Scientist: The target is a DUF371 domain-containing protein from a Candidatus Bathyarchaeota archaeon: MEIIEAHGHPNITALHRTTLEITKERKLTPRASCIVAVGATKGAADLSPSFRELVRMGGFITLRLKVGDMIFEVHGKGVRDLELSHPTDIVCRKSSYVCPRTLMIKADGAAYDVPRRMAQMLKDSAKTIRIELEAFL

The starting nanobody, numbered sequentially along its chain, is: EVKLVESGGGLVQPGGSLRLSCAASGSTASLPLMGWYRQTPGKQRDLVADITIDGKTNYGDSVKGRFTISRDNTKNTVYLQMNSLKPEDTAVYYCYGEDKDDVEYWGQGTQVTVSS

Predicted starting complex, target first:
Amino acid sequence: MEIIEAHGHPNITALHRTTLEITKERKLTPRASCIVAVGATKGAADLSPSFRELVRMGGFITLRLKVGDMIFEVHGKGVRDLELSHPTDIVCRKSSYVCPRTLMIKADGAAYDVPRRMAQMLKDSAKTIRIELEAFL
Amino acid sequence: EVKLVESGGGLVQPGGSLRLSCAASGSTASLPLMGWYRQTPGKQRDLVADITIDGKTNYGDSVKGRFTISRDNTKNTVYLQMNSLKPEDTAVYYCYGEDKDDVEYWGQGTQVTVSS
């Protein structure tokens, strides 16, 4: 299991219908509607070798987002082509698109699916966000 | 700015076929991902199919074997061939694209109705 700490940001909208992203970067423009957490402690390149192996073997992947008393989960699949090489970003995709940021494809949720009460909490830069990543065959 | 223009929807009997087209305009760069989502009233948009610029395809489970996605990169156009249509395929079909910066683009939607 990978554990990532991150924070909210006033410009988080969580309106992207097909992706959900977390990033180490701390600044955020409103057009980046997929980003739900900033200042993350890990990007795709920081994931452990054992986690990366499960993802690249086509494992089932869960991203769990925790803020306050709320929990939101996204489930998807890994594939062999995933590089997991981006230094700052991690992206869940409903699509099949693979890039250095992609953690999972065929995701069952995206930023748009985050409950609106949770999305409002994510606008508070003082809120600590815990992200848990699990992968299994 | 990219615009997606859809065509080819309509009314068809069960077992019939339709072909959807979607042309991307307004950008000189081909989109790395194009595809189709569909939506019935009161539900979220569901993946139908997508295709990467290098031709990798992905299909929703309910359409595998019946639908075929293809693209013509010289025309920035994606096609969806829908065969063996069922009443449960009735939905608004949206063309979808992403650029290299994950900006999403959606078409206006085209109605497909499979009436029994």

Colleague: All structures and effects on binding here are computed predictions, not measurements.

Scientist: Does Pro32Leu + Leu33Phe + Lys56Arg reduce the binder's affinity for the target?

Colleague: No, predicted affinity rises sharply. In CDR1, Leu32 and Phe33 rest against the target's Tyr97 as their predecessors do, and the larger Phe33 also reaches target Ser95. In CDR2, Arg56 preserves the salt bridge to target Asp81. The binder's framework gains hydrogen bonds to target Lys94, Ser95 and Asp108, while its Asp102 loses a salt bridge to target Arg93. The aromatic ring may fit better beside Tyr97, though the swaps arrive together. This mutant becomes the parent.

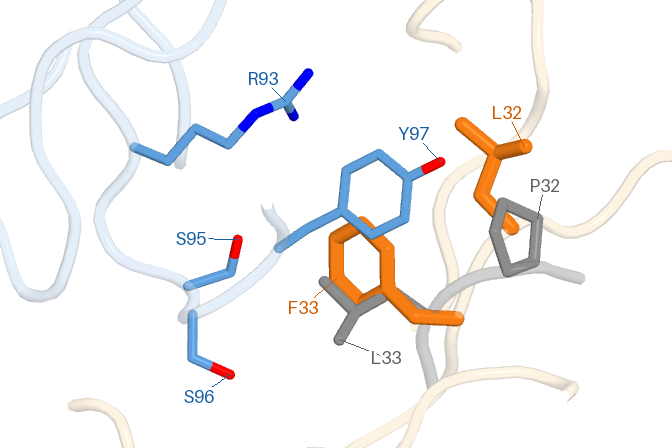
Leu33Phe and Pro32Leu near target Arg93, Ser95, Ser96 and Tyr97, with old side chains gray, new ones orange and target residues blue. Here and below, any dashes link polar atoms that lie close in one sampled model; the text goes by what most predictions agree on, which may be fewer bonds.

Scientist: Quick question: does Arg56Ser make the binder bind the target better?

Colleague: No, it is predicted to bind far worse, and the complex can no longer be placed reliably. Serine is short and neutral, so it cannot replace the salt bridge to target Asp81, which probably helps anchor CDR2. Arg56 stays.

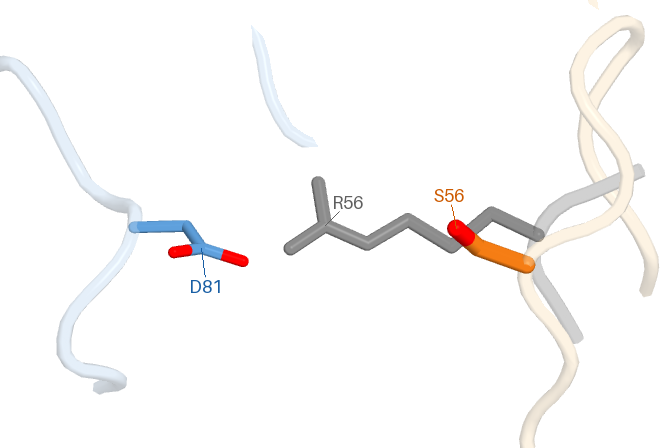
Arg56Ser with target Asp81.

Scientist: Does Leu32Asp make this a weaker binder?

Colleague: Yes, much weaker in the prediction, with no dependable binding arrangement. The parent's Leu32 lies against target Tyr97. A carboxylate there would give up water without an evident charged partner, which may be why it fares so badly.

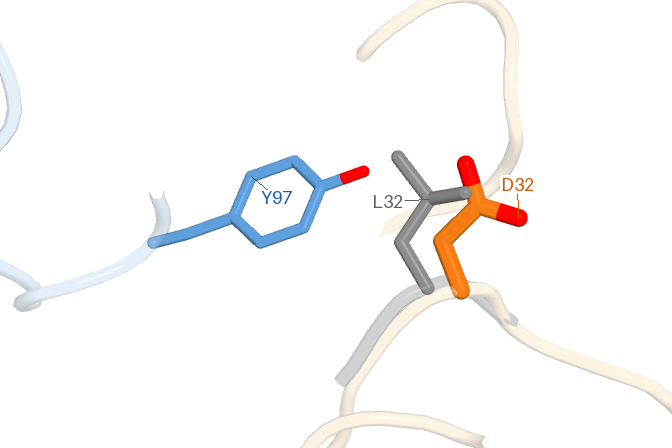
Leu32Asp beside target Tyr97.

Scientist: Does Asp101Leu reduce affinity?

Colleague: No, predicted affinity seems steady. Asp101, in the binder's CDR3, has no lasting contact with the target, and leucine only grazes target Arg31. The position appears too peripheral for a hydrophobic side chain to add much, so the parent keeps Asp101.

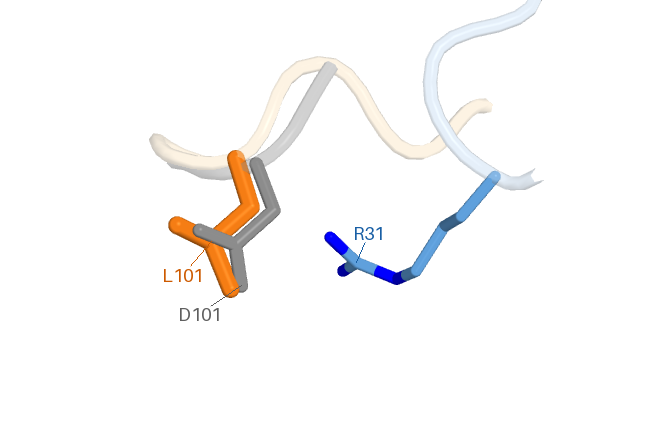
Asp101Leu near target Arg31.

Scientist: Does Asp101Trp + Asp102Tyr + Glu104Tyr improve binding?

Colleague: No, predicted binding is far worse, and the docking becomes uncertain. In the parent's CDR3, Asp102 forms a salt bridge with target Arg101, while Glu104 sits against target His16 and hydrogen bonds to the backbone of Arg17. Replacing these acids and their neighbor with bulky aromatics removes charge pairing and may crowd the loop. The loss can't be pinned on any one swap.

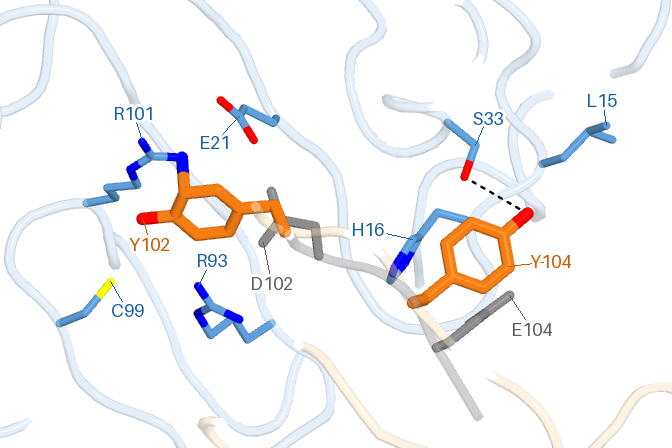
Asp102Tyr and Glu104Tyr among target Leu15, His16, Glu21, Arg93 and Arg101.

Scientist: Does Phe33Leu weaken the binder?

Colleague: Yes, it is predicted to be far weaker, with no trustworthy placement on the target. This restores the starting residue alone, removing the ring that lies against target Ser95 and Tyr97. Leucine is also hydrophobic, so phenylalanine's size and flat face seem to matter. The parent depends on Phe33, which suggests it contributes to the earlier gain.

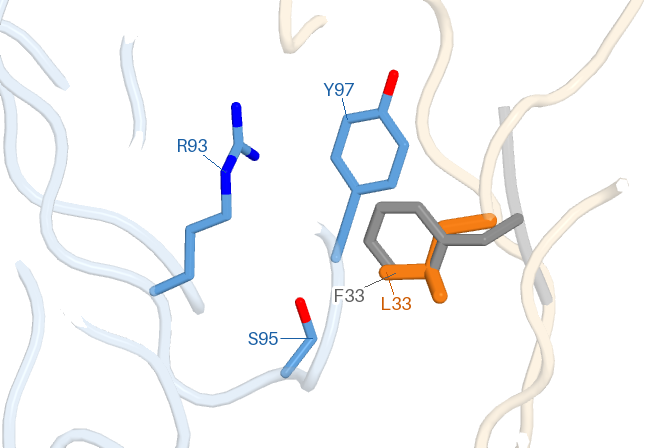
Phe33Leu near target Arg93, Ser95 and Tyr97.

Scientist: Does Asn58Arg lower affinity?

Colleague: Yes, predicted affinity falls steeply, and no reliable complex emerges. Asn58, in CDR2, touches target Ser96 and hydrogen bonds to target Lys106. Arginine would bring bulk and a positive charge next to that lysine, so crowding and repulsion are both plausible causes.

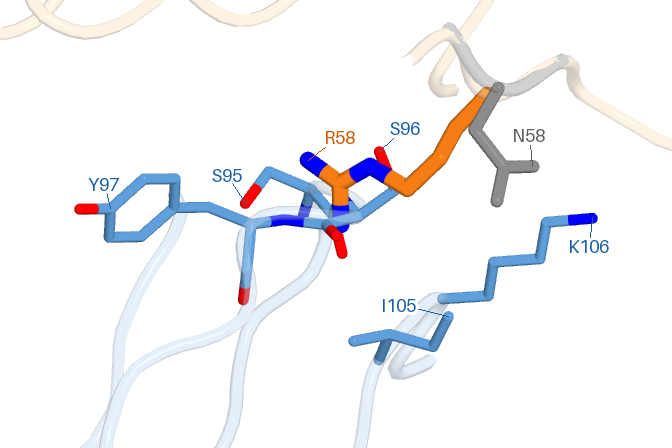
Asn58Arg laid onto the parent's pose, near target Ser95, Ser96, Tyr97 and Lys106.

Scientist: Does Asp101Tyr make it bind better?

Colleague: No, predicted binding stays about the same. Like leucine, tyrosine merely brushes target Arg31. Since this position also tolerates an aromatic ring, the trouble with the triple aromatic mutant more likely lies at binder positions 102 or 104, although tryptophan alone is untested.

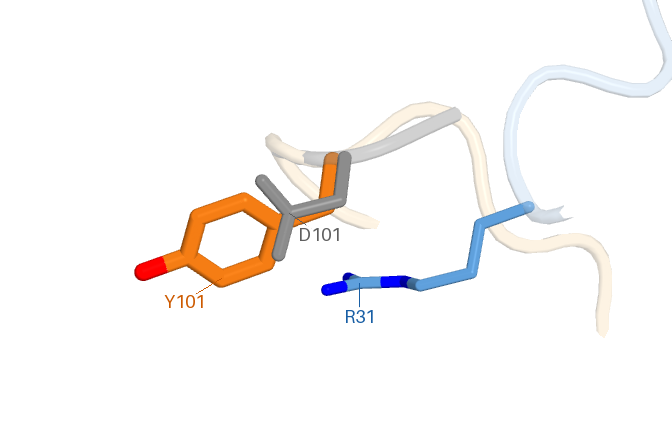
Asp101Tyr near target Arg31.

Scientist: Does Tyr96His make it a weaker binder?

Colleague: No, a stronger one by prediction. At the base of CDR3, histidine keeps both the close contact and the hydrogen bond that tyrosine has with target Thr18. The binder's Glu104 also gains a hydrogen bond to Thr18, perhaps because the smaller ring lets it settle closer. His96 is carried into the new parent.

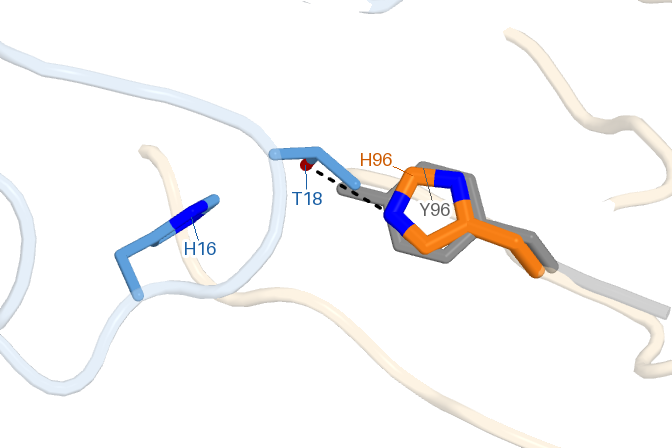
Tyr96His beside target His16 and Thr18.

Scientist: Does Phe33Leu + Thr52Gln + Asn58Thr reduce affinity?

Colleague: Yes, predicted affinity drops a long way. Leu33 only skims target Ser95, Ser96 and Tyr97. In CDR2, Gln52 trades threonine's contact with Tyr97 for a hydrogen bond to the Ser96 backbone, and Thr58 hydrogen bonds to Ser96 instead of target Lys106. The new polar contacts don't rescue the mutant. Phe33Leu is very damaging alone and could be enough to explain this.

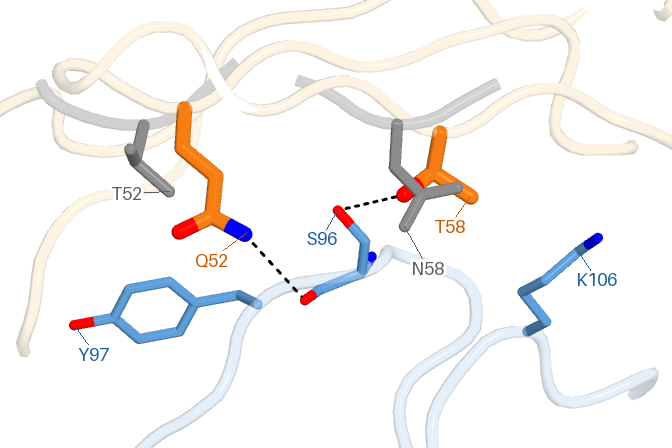
Asn58Thr and Thr52Gln near target Ser96, Tyr97 and Lys106.

Scientist: Does Phe33Ile + Thr52Arg + Asp102Lys give better binding?

Colleague: No, it is expected to bind far worse, and its position on the target is unresolved. The binder loses the Phe33 ring, puts a long charged residue where Thr52 meets target Tyr97, and reverses the charge that pairs with target Arg101. Any of these could hurt, with the missing ring a known liability.

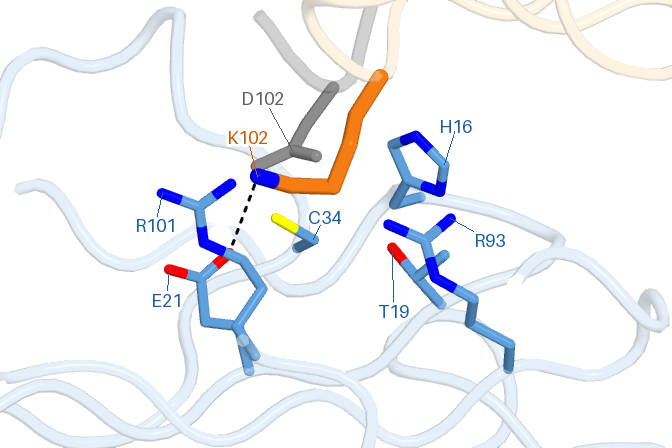
Asp102Lys among target His16, Glu21, Cys34, Arg93 and Arg101.

Scientist: Does Leu32Val + Asn58Leu + Glu104Gln weaken it?

Colleague: Yes, the prediction is far weaker, without a credible docked structure. Valine shortens the side chain facing target Tyr97, and Leu58 cannot hydrogen bond to target Lys106. Gln104 removes the charge from a residue that hydrogen bonds to target His16, Thr18 and the Arg17 backbone. This mutant can't separate those effects.

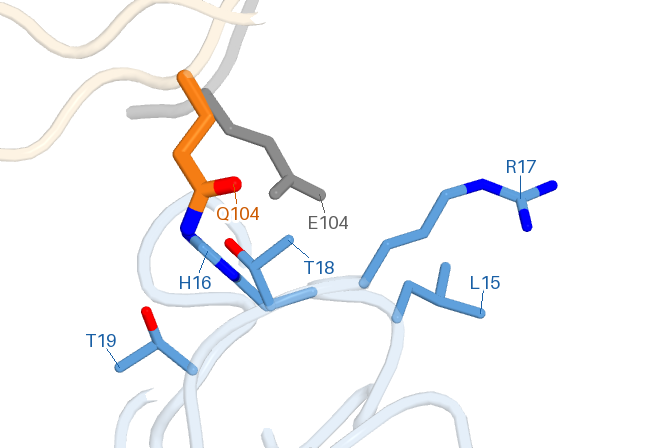
Glu104Gln laid onto the parent's pose, beside target His16, Arg17 and Thr18.

Scientist: Does Asp102Arg reduce affinity?

Colleague: No, computed affinity holds steady despite the charge reversal. The binder's Asp102 pairs with target Arg101 but sits near the like-charged Glu21. Arginine makes the opposite trade, forming salt bridges with target Glu21 and Asp89 while sitting near Arg101. Both touch target Cys34 and keep a backbone hydrogen bond to His16. This mixed patch seems to offer partners for either charge. Asp102 stays in the parent.

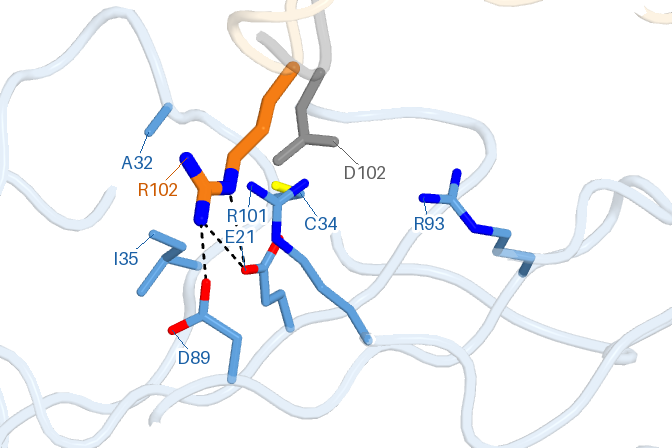
Asp102Arg among target Glu21, Cys34, Asp89, Arg93 and Arg101.

Scientist: Does Asp102His make it bind better?

Colleague: No, modelled binding is far worse. Histidine retains the backbone hydrogen bond to target His16, and it touches and hydrogen bonds to target Arg101. But it forms no salt bridge and loses the contact with target Cys34. Aspartate and arginine both have those features, which suggests a mostly neutral ring is a poor substitute.

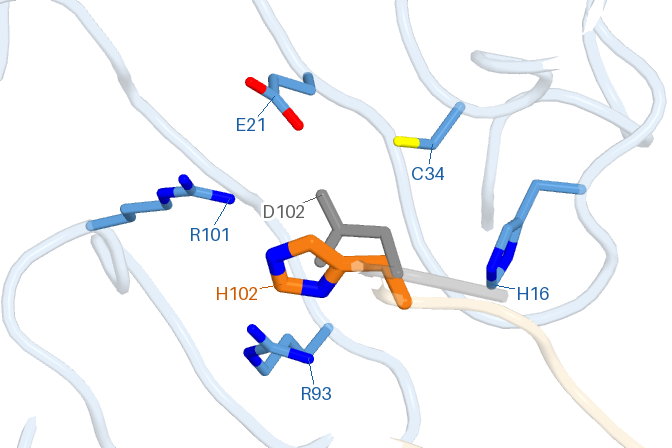
Asp102His among target His16, Glu21, Cys34, Arg93 and Arg101.

Scientist: Does Asn58Gly make it a weaker binder?

Colleague: No, a far stronger one in the prediction. Glycine gives up the hydrogen bond to target Lys106 and hardly meets target Ser96, and the binder's His96 loses its hydrogen bond to target Thr18. The binder's Arg45 does gain a backbone hydrogen bond to target Lys94, but these contacts don't explain so large an improvement. Removing the side chain may relieve crowding or let the backbone adjust, consistent with arginine's poor result here. This mutant becomes the parent.

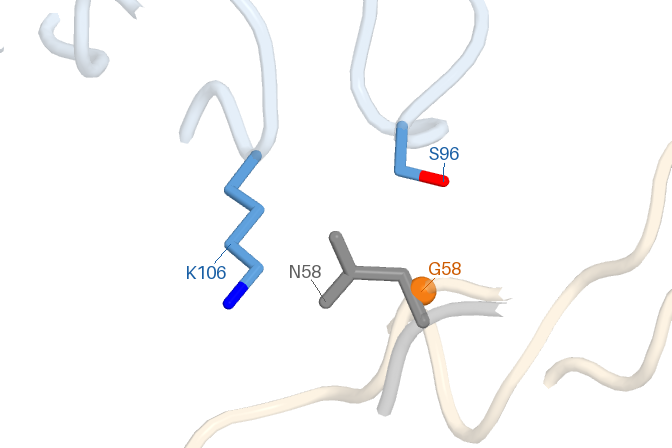
Asn58Gly near target Ser96 and Lys106.

Scientist: Does Thr57Asp lower affinity?

Colleague: No, predicted affinity is about level. Either residue at this CDR2 position makes only glancing contact with target Ser96, and the added charge finds no partner. The parent keeps Thr57.

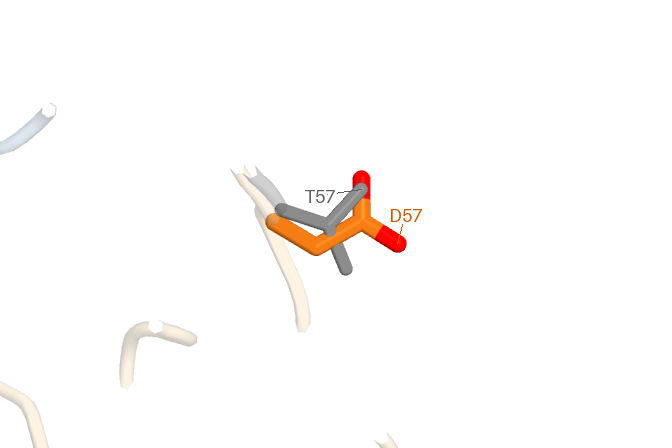
Thr57Asp, with no target residue close enough to be drawn.

Scientist: Does Leu32Val improve binding?

Colleague: No, predicted binding is much the same. Valine still rests against target Tyr97, and the binder's His96 regains its hydrogen bond to target Thr18 with no net benefit. A smaller hydrophobic residue seems adequate where aspartate is not. That points toward Asn58Leu or Glu104Gln in the earlier triple mutant, though its parent differs. Leu32 stays.

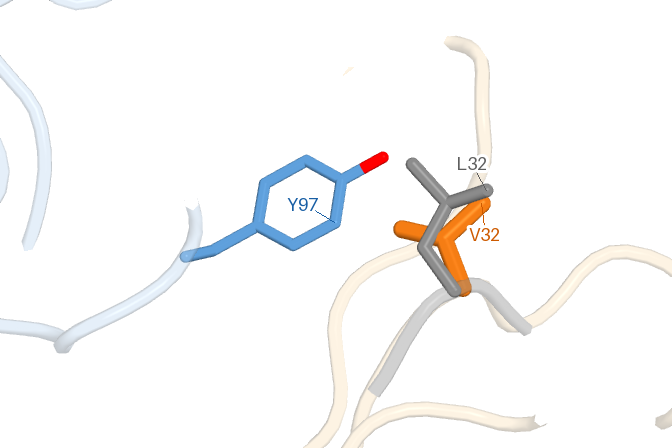
Leu32Val beside target Tyr97.

Scientist: Does Arg56Trp make it a weaker binder?

Colleague: Yes, it is predicted to be weaker. Tryptophan loses the salt bridge to target Asp81 and finds no stable contact in return. With both a small and a large neutral residue faring worse, positive charge looks like the useful feature here.

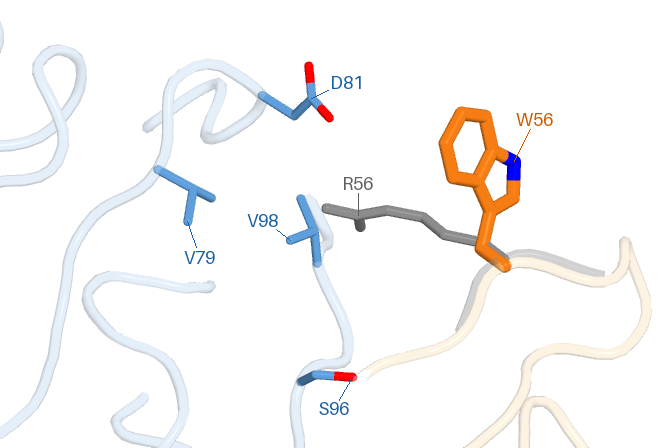
Arg56Trp near target Val79, Asp81, Ser96 and Val98.

Scientist: Which design comes out best overall?

Colleague: The parent carrying Pro32Leu + Leu33Phe + Lys56Arg + Asn58Gly + Tyr96His. Its modelled interface is confident, and it is predicted to bind far better than the start: EVKLVESGGGLVQPGGSLRLSCAASGSTASLLFMGWYRQTPGKQRDLVADITIDGRTGYGDSVKGRFTISRDNTKNTVYLQMNSLKPEDTAVYYCHGEDKDDVEYWGQGTQVTVSS

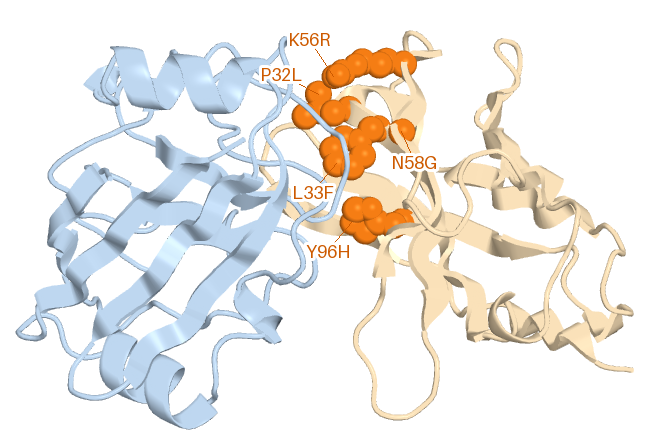
The whole final complex, with the target pale blue, the binder pale orange and side chains that differ from the start as orange spheres.

Scientist: What does this target want from a binder?

Colleague: Around the target's Ser95 to Tyr97 stretch, the predictions favor phenylalanine at binder position 33, a hydrophobic leucine or valine at 32, and glycine at 58. They also favor a positive residue at 56 to pair with target Asp81.

In CDR3, they prefer histidine to tyrosine at 96, against target Thr18, and at 102 a side chain that can form a salt bridge, either aspartate or arginine. Glu104 is worth keeping for its hydrogen bonds to target His16, Arg17 and Thr18, although it is never swapped alone.

Other modelled contacts are untested, including binder Asp50 with target Ser96, Glu98 with target Arg93, and framework Tyr37 and Trp106 with target Thr18. Binder positions 57 and 101 tolerate the single swaps tried but gain nothing from them.

The predictions argue against aspartate at 32, losing the ring at 33, neutral residues at 56, arginine at 58, histidine at 102, and loading CDR3 with several aromatics at once.